Engineer: The target is a ferredoxin from Acidobacteriota.

Target sequence: MPFVITDPCIGTKDTACVDVCPVDCIHPRKDAPEFEAATMLYIHPEECIDCGACVPACPVTAIYDSVDSVPSSQKDLIEANQVYRNGDAAAMAAAEAIVQAHIGARADLMQLDPNERQAAH

Starting minibinder sequence: PYSPARAERLLNRVAELIPSPRDRRDVRAAIRMAERARNPREFIAAMFRLKFTLRRVRRRMKSGEEERELIARMRLLYRHVILAHQ

Computed backbone of the complex, before any changes:
Amino acid sequence: MPFVITDPCIGTKDTACVDVCPVDCIHPRKDAPEFEAATMLYIHPEECIDCGACVPACPVTAIYDSVDSVPSSQKDLIEANQVYRNGDAAAMAAAEAIVQAHIGARADLMQLDPNERQAAH
Amino acid sequence: PYSPARAERLLNRVAELIPSPRDRRDVRAAIRMAERARNPREFIAAMFRLKFTLRRVRRRMKSGEEERELIARMRLLYRHVILAHQ
């Protein structure tokens, strides 16, 4: 079951999850040219080994350990993780479009800080 | 349920893809450290150790297919290893 990065990561991009990932399946890295443009970080579901290390590492509790555990208000972001491929312009644009649609749909929450958004979901 | 014998077989399947004896030893040590972890801090330390060892292994791989096979075998190994904590 794929791990999924969700709403509280939007605008946060802490990267502790990137640092701890033993298979480097979380992108973009802070030192990558794509980092500034990315609105959030993404887990590659086919490269993840389900170790769980990223969950406690996230300071805003943005990471869920399965698709089924993602709150209904954030299920749209599952696809963003599934489609994002760092360095692939079309894949990055597709993921960004999903995230921007989420931001528009959740404008009421976007004014809250990441931990408040986490609690609201 | 967790089986040490199955964990060893799965680890051997990973090791088959790793030509360096040093890298095989270091992967094994990192997995043992993860198995013994008593709290999230120790588990994260084990994951850092694994991360750096796997970077050496993956850098030496000749193809994307070898790398995908390594990830698949690591996933099977690790899904079994976490049963030690349940």

Analyst: All structures and binding changes here are computed predictions, not measurements.

Engineer: In the binder, L54 only grazes the target's P22 and V23. Is L54A likely to be harmful to binding?

Analyst: Yes, likely harmful, so the starting design remains the incumbent, our best so far. The variant has no reliable modelled placement on the target. Leucine may fill space at the interface or brace neighbouring side chains, but its light contact alone doesn't explain the loss.

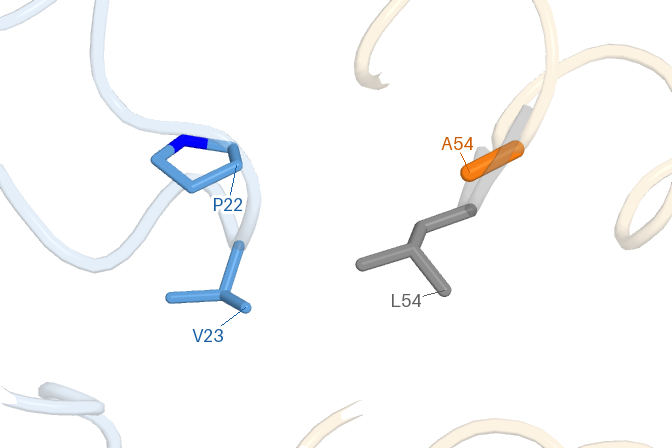
L54A is shown beside target P22 and V23, with the old side chain gray, the new one orange and target residues blue. The close-ups each come from a single predicted structure, whose polar contacts are dashed; some don't hold up in repeat predictions, and the text doesn't count them.

Engineer: Binder M74 rests on target I49, and Y78 on I49 and C51, while L54 brushes P22 and V23. If L54F/M74Q/Y78E were the only difference from the incumbent, would binding remain the same?

Analyst: No, predicted binding drops sharply, and no clear bound arrangement emerges. Two polar replacements probably suit this nonpolar patch poorly, and glutamate may be repelled by target D50. No single swap can be blamed.

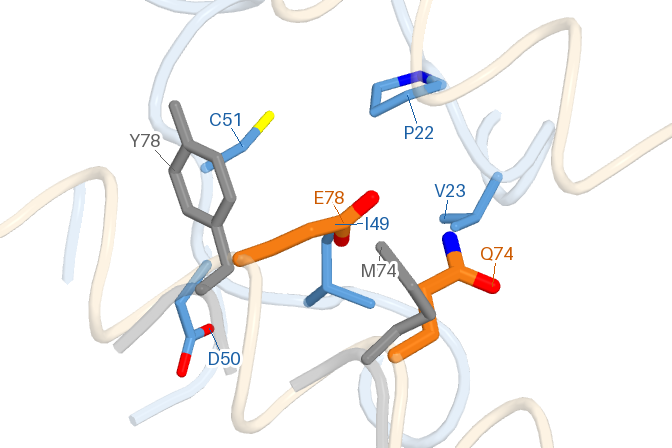
Y78E and M74Q are laid onto the incumbent's pose near target P22, V23, I49, D50 and C51.

Engineer: Binder L11 has no steady target contact, F48 lies against target D19 and V20, and R58 hydrogen-bonds to the target's V23 backbone. True or false: L11T/F48V/R58M strengthens binding.

Analyst: False; predicted binding gets weaker, and the placement is uncertain. Methionine cannot donate arginine's hydrogen bond, and valine covers less surface than phenylalanine. Either could contribute, as could threonine unsettling the first helix.

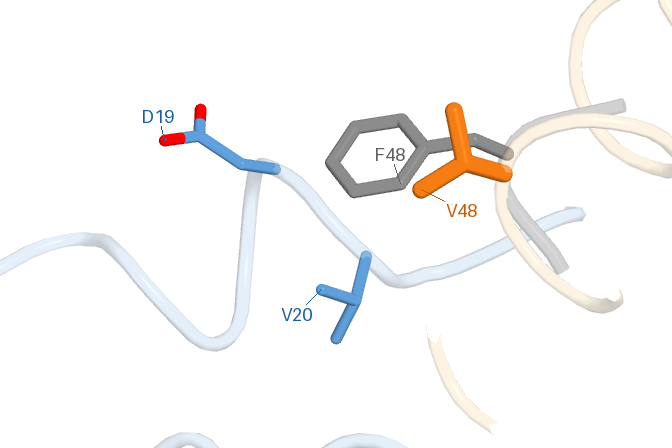
F48V is shown with target D19 and V20.

Engineer: I71, in the binder's fourth helix, sits against target V23 and E47. Is I71G likely to be harmful?

Analyst: Yes, likely harmful, with no dependable picture of the complex. Glycine removes the side chain and makes a helix more flexible, so both packing and helix stability may suffer.

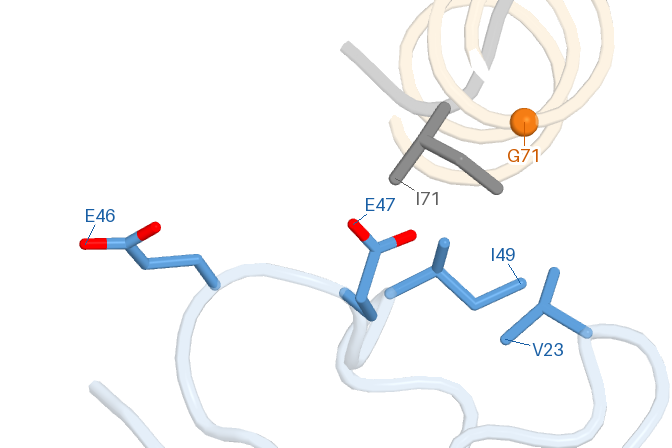
I71G is shown with target V23, E46, E47 and I49.

Engineer: Binder K51 hydrogen-bonds to the target backbone at V18, D19 and C21, touches D19 and P22, and forms a salt bridge with D24. Binder I44 meets target V20, and L54 skims P22 and V23. Would I44V/K51G/L54P leave binding the same?

Analyst: No, it is predicted to fall steeply, and the binder finds no convincing position. Glycine cannot supply lysine's polar network, and proline probably distorts the third helix, though the swaps' effects can't be separated.

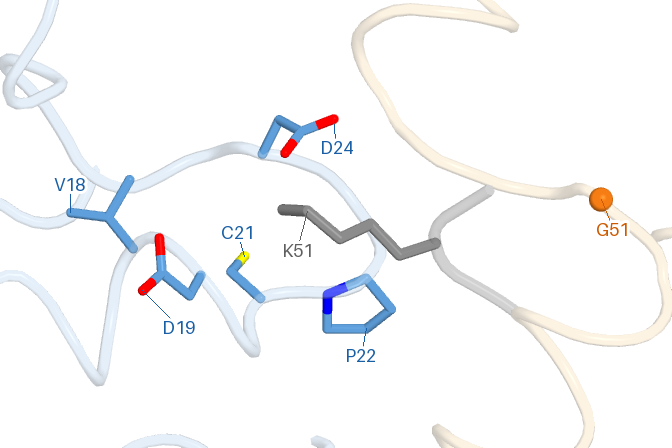
K51G is laid onto the incumbent's pose beside target V18, D19, C21, P22 and D24.

Engineer: F43, in the binder's third helix, lies against target C51 and A53. True or false: F43Y strengthens binding.

Analyst: True, predicted binding improves greatly, and this variant becomes the incumbent. The ring still rests on target C51, and tyrosine adds a hydrogen bond to that residue's backbone. The added hydroxyl probably anchors a ring that already fits the site.

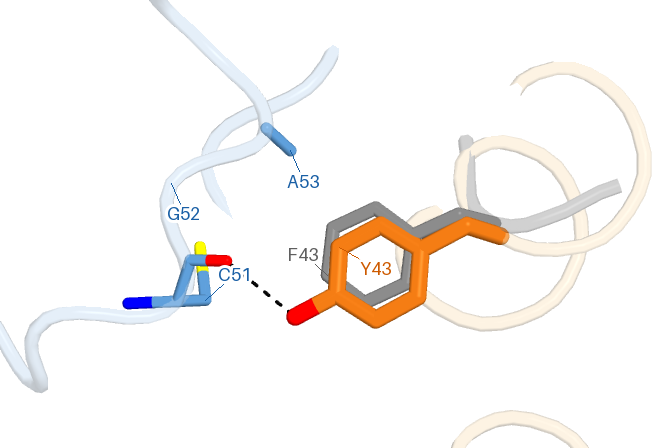
F43Y is shown with target C51, G52 and A53.

Engineer: With Y43 in place, binder F48 still covers target D19 and V20. Is F48V alone likely to be harmful?

Analyst: Yes, likely harmful, so the incumbent stands. Valine hardly reaches those two residues. Binder I44 also loses a contact with target A53, and K51 loses its hydrogen bond to the target's D19 backbone. The larger ring seems to help seat this stretch of helix.

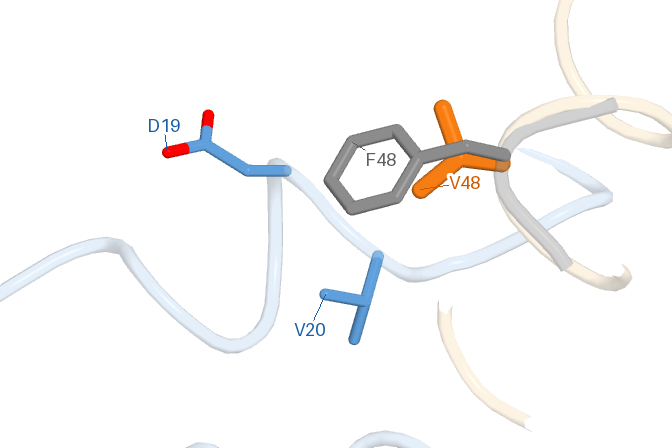
F48V is shown next to target D19 and V20.

Engineer: Binder N39 is in a loop with no steady target contact, F48 covers target D19 and V20, and I82 just brushes D50 and C51. If N39S/F48V/I82R were the only difference, would binding remain the same?

Analyst: No, it is predicted to increase, and all three swaps join Y43 in the incumbent. R82 hydrogen-bonds to the target's D50 backbone, lies against C51 and forms a salt bridge with D65. V48 touches target V20, while S39 stays uninvolved. Binder P40, I71 and R75 gain contacts with target P56, I49 and D50, respectively, though the I44 and K51 losses seen with F48V recur. Arginine plausibly suits this acidic edge, but the gain can't be assigned to it, and V48 may simply be carried along.

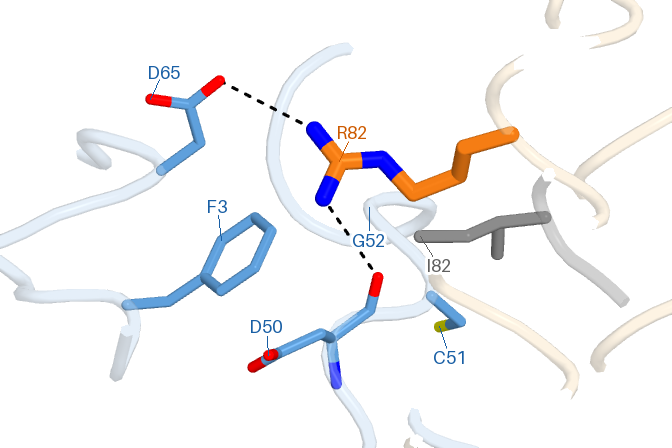
I82R is shown with target F3, D50, C51, G52 and D65.

Engineer: Binder R79 lies against target D50 and forms a salt bridge with it. True or false: R79K strengthens binding.

Analyst: False; modelled binding gets weaker, so R79 stays. Lysine makes only glancing contact with target D50, the salt bridge disappears, and binder R75 loses its D50 contact too. Positive charge alone seems insufficient here without arginine's reach and broad, forked tip.

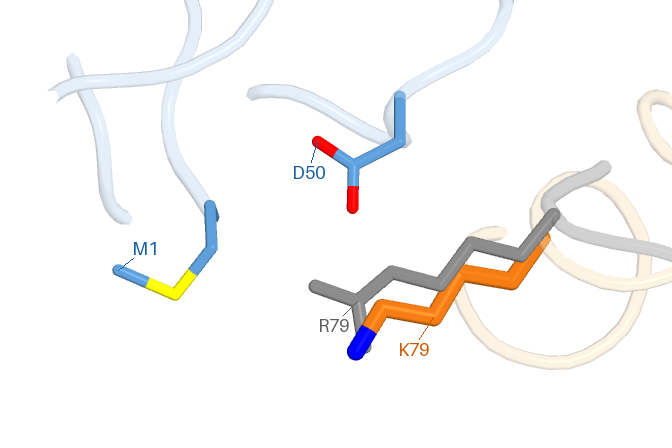
R79K is shown with target M1 and D50.

Engineer: Binder Y78 rests on target I49 and C51. Is Y78M likely to be harmful?

Analyst: No, likely beneficial, and M78 enters the incumbent. It touches the same two target residues, so the contacts don't explain the gain. A flexible, nonpolar side chain may fit this patch more comfortably than a rigid ring.

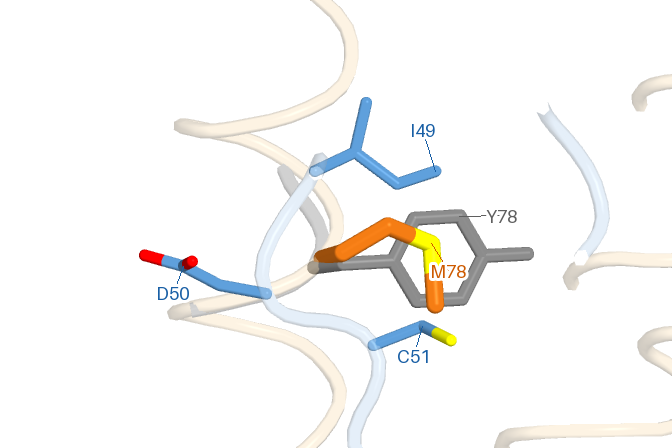
Y78M is shown with target I49, D50 and C51.

Engineer: Binder K51 now bonds to the target backbone at V18 and C21, touches P22 and pairs with D24, near the like-charged R29. Binder M74 meets target I49, and R82 engages D50, C51 and D65. Would K51N/M74T/R82N leave binding the same?

Analyst: No, a large decrease is predicted, and the binder shifts on the target. N51 keeps the backbone bond to target C21 and touches D19, T74 only skims P22 and V23, and N82 keeps D50 and C51 but loses D65. Both salt bridges to target D24, from binder positions 51 and 55, vanish, while binder I44 and M47 change partners. Shorter side chains and lost charge pairing probably unseat the interface together.

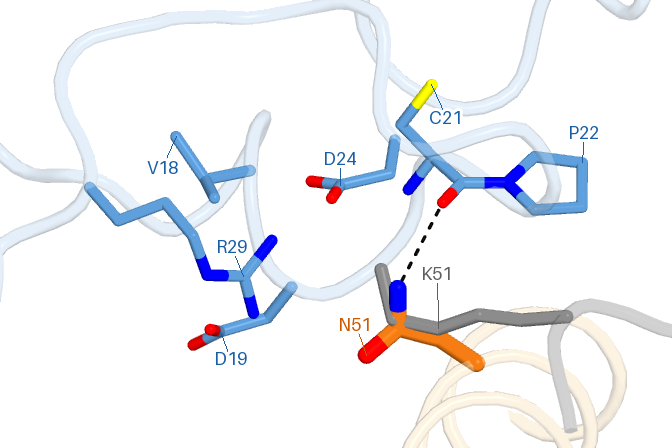
K51N is shown with target V18, D19, C21, P22, D24 and R29.

Engineer: Binder R82 has its backbone bond to target D50, its contact with C51 and its salt bridge to D65. True or false: R82S strengthens binding.

Analyst: False; predicted binding is essentially unchanged, and the incumbent keeps R82. Serine scarcely reaches target D50, so arginine's contacts appear dispensable. The gain from N39S/F48V/I82R may instead owe something to removing isoleucine or to N39S.

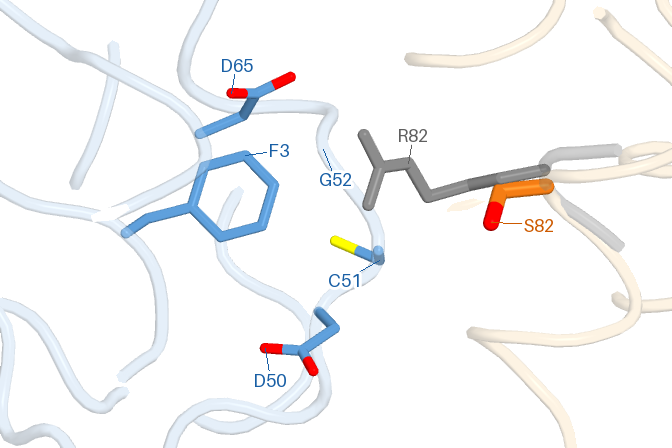
R82S is shown with target F3, D50, C51, G52 and D65.

Engineer: Binder Y43 bonds to the target's C51 backbone and touches C51 and A53. Binder I71 meets target V23, E47 and I49, and R82 engages D50, C51 and D65. Is Y43L/I71M/R82M likely to be harmful?

Analyst: Yes, likely very harmful. Of those target partners, L43 keeps only A53, M71 only V23 and M82 only C51, and binder R75 loses target D50. Since position 82 tolerates serine, the lost tyrosine bond and reduced packing at 71 are the likelier causes.

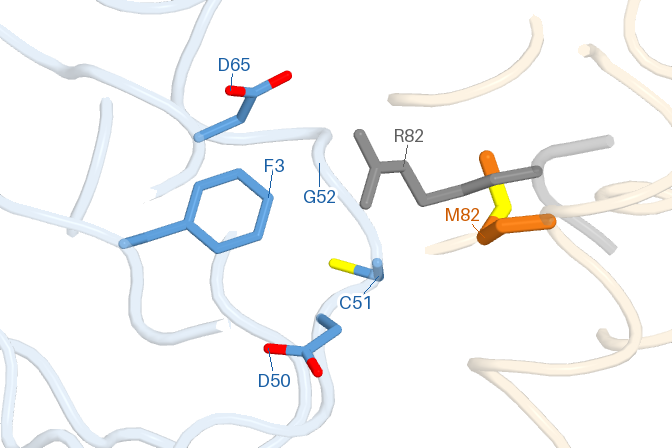
R82M is shown with target F3, D50, C51, G52 and D65.

Engineer: Binder I44 touches target V20 and A57, M47 nestles among P22, C51 and A53, and K51 holds its network around V18, C21 and D24. If I44V/M47R/K51H were the only difference, would binding remain the same?

Analyst: No, it is expected to decrease greatly, with no trustworthy bound position. Arginine probably forces a charge into a nonpolar patch, while histidine lacks lysine's reach and dependable charge. Their shares, and valine's, are unresolved.

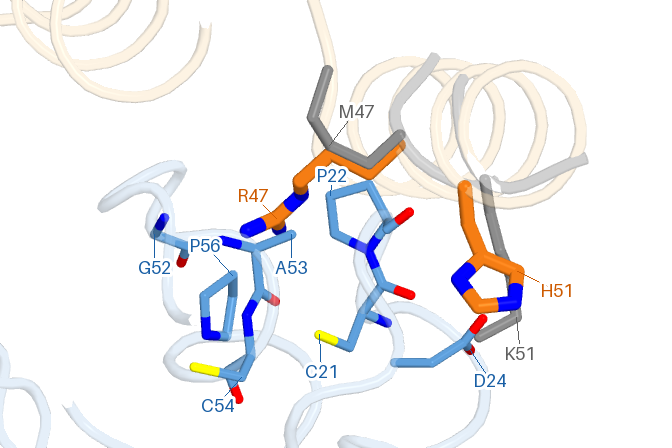
K51H and M47R are laid onto the incumbent's pose near target C21, P22, D24, G52, A53, C54 and P56.

Engineer: Take binder K51 alone, with its bonds to target V18, C21 and D24 and its contact with P22. True or false: K51F strengthens binding.

Analyst: False; computed binding gets weaker. Phenylalanine keeps the P22 contact but makes none of the polar bonds. Binder R55 also loses its salt bridge to target D24, and V48 loses V20. Easing the like-charge encounters with target R29 apparently doesn't make up for that.

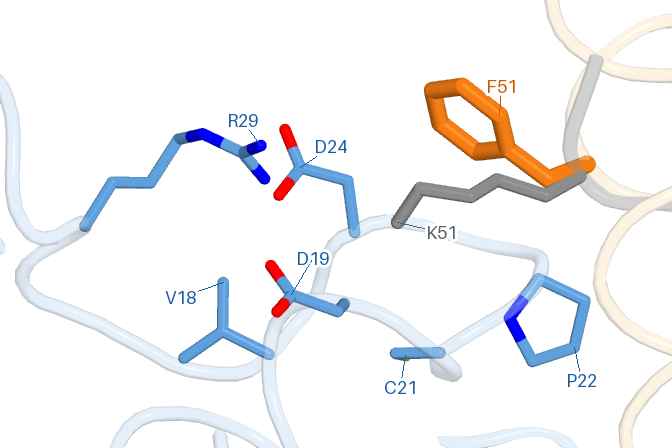
K51F is shown with target V18, D19, C21, P22, D24 and R29.

Engineer: Binder A5 and R13, in the first helix, and F52, in the third, make no lasting target contact. Is A5R/R13A/F52E likely to be harmful?

Analyst: No, likely neutral, and the incumbent stands. The new residues make no steady target contact either, which probably explains why such large chemical changes are tolerated.

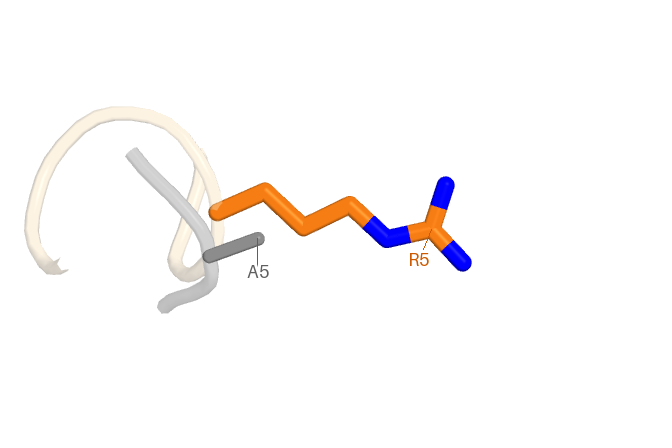
A5R is shown with no target residue close enough to be drawn.

Engineer: Which design comes out best overall?

Analyst: The one carrying N39S/F43Y/F48V/Y78M/I82R. It is predicted to bind far better than the start, with a confidently modelled interface.

Final sequence: PYSPARAERLLNRVAELIPSPRDRRDVRAAIRMAERARSPREYIAAMVRLKFTLRRVRRRMKSGEEERELIARMRLLMRHVRLAHQ

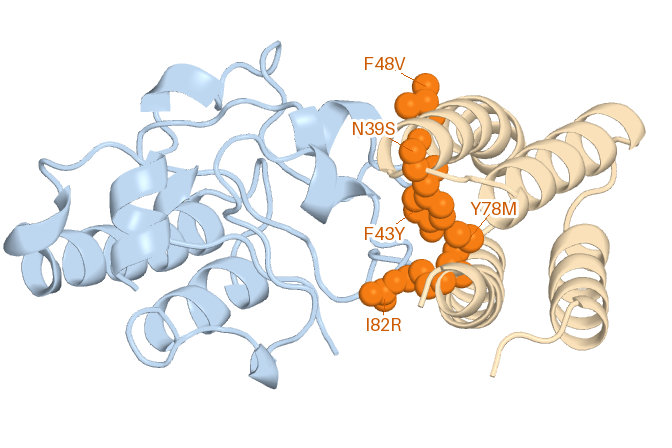
The whole final complex is shown with the target pale blue, the binder pale orange and the side chains that differ from the start as orange spheres.

Engineer: What does this target want from a binder?

Analyst: The predictions favor two helices, here the third and fourth, laying nonpolar side chains over target V20, P22, V23, I49, C51 and A53. That means methionine over tyrosine at binder position 78, and keeping the bulk of L54 and I71. Binder M47 and M74 belong to this surface too, though their evidence comes only from combined swaps. At 48, phenylalanine beats valine in isolation, even though the best design carries valine.

Around that surface, the predictions favor hydrogen bonds to exposed target backbone and positive charges facing its aspartates. The clearest cases are binder Y43 reaching target C51, binder K51 reaching V18, C21 and D24, and binder R79 pairing with D50, where lysine falls short. Position 82 accepts arginine or serine, and 5, 13 and 52 tolerate the swaps tried together. The predictions argue against charges on the nonpolar patch, glycine or proline in the contacting helices, and replacements that give up the polar bonds at 43, 51 or 79.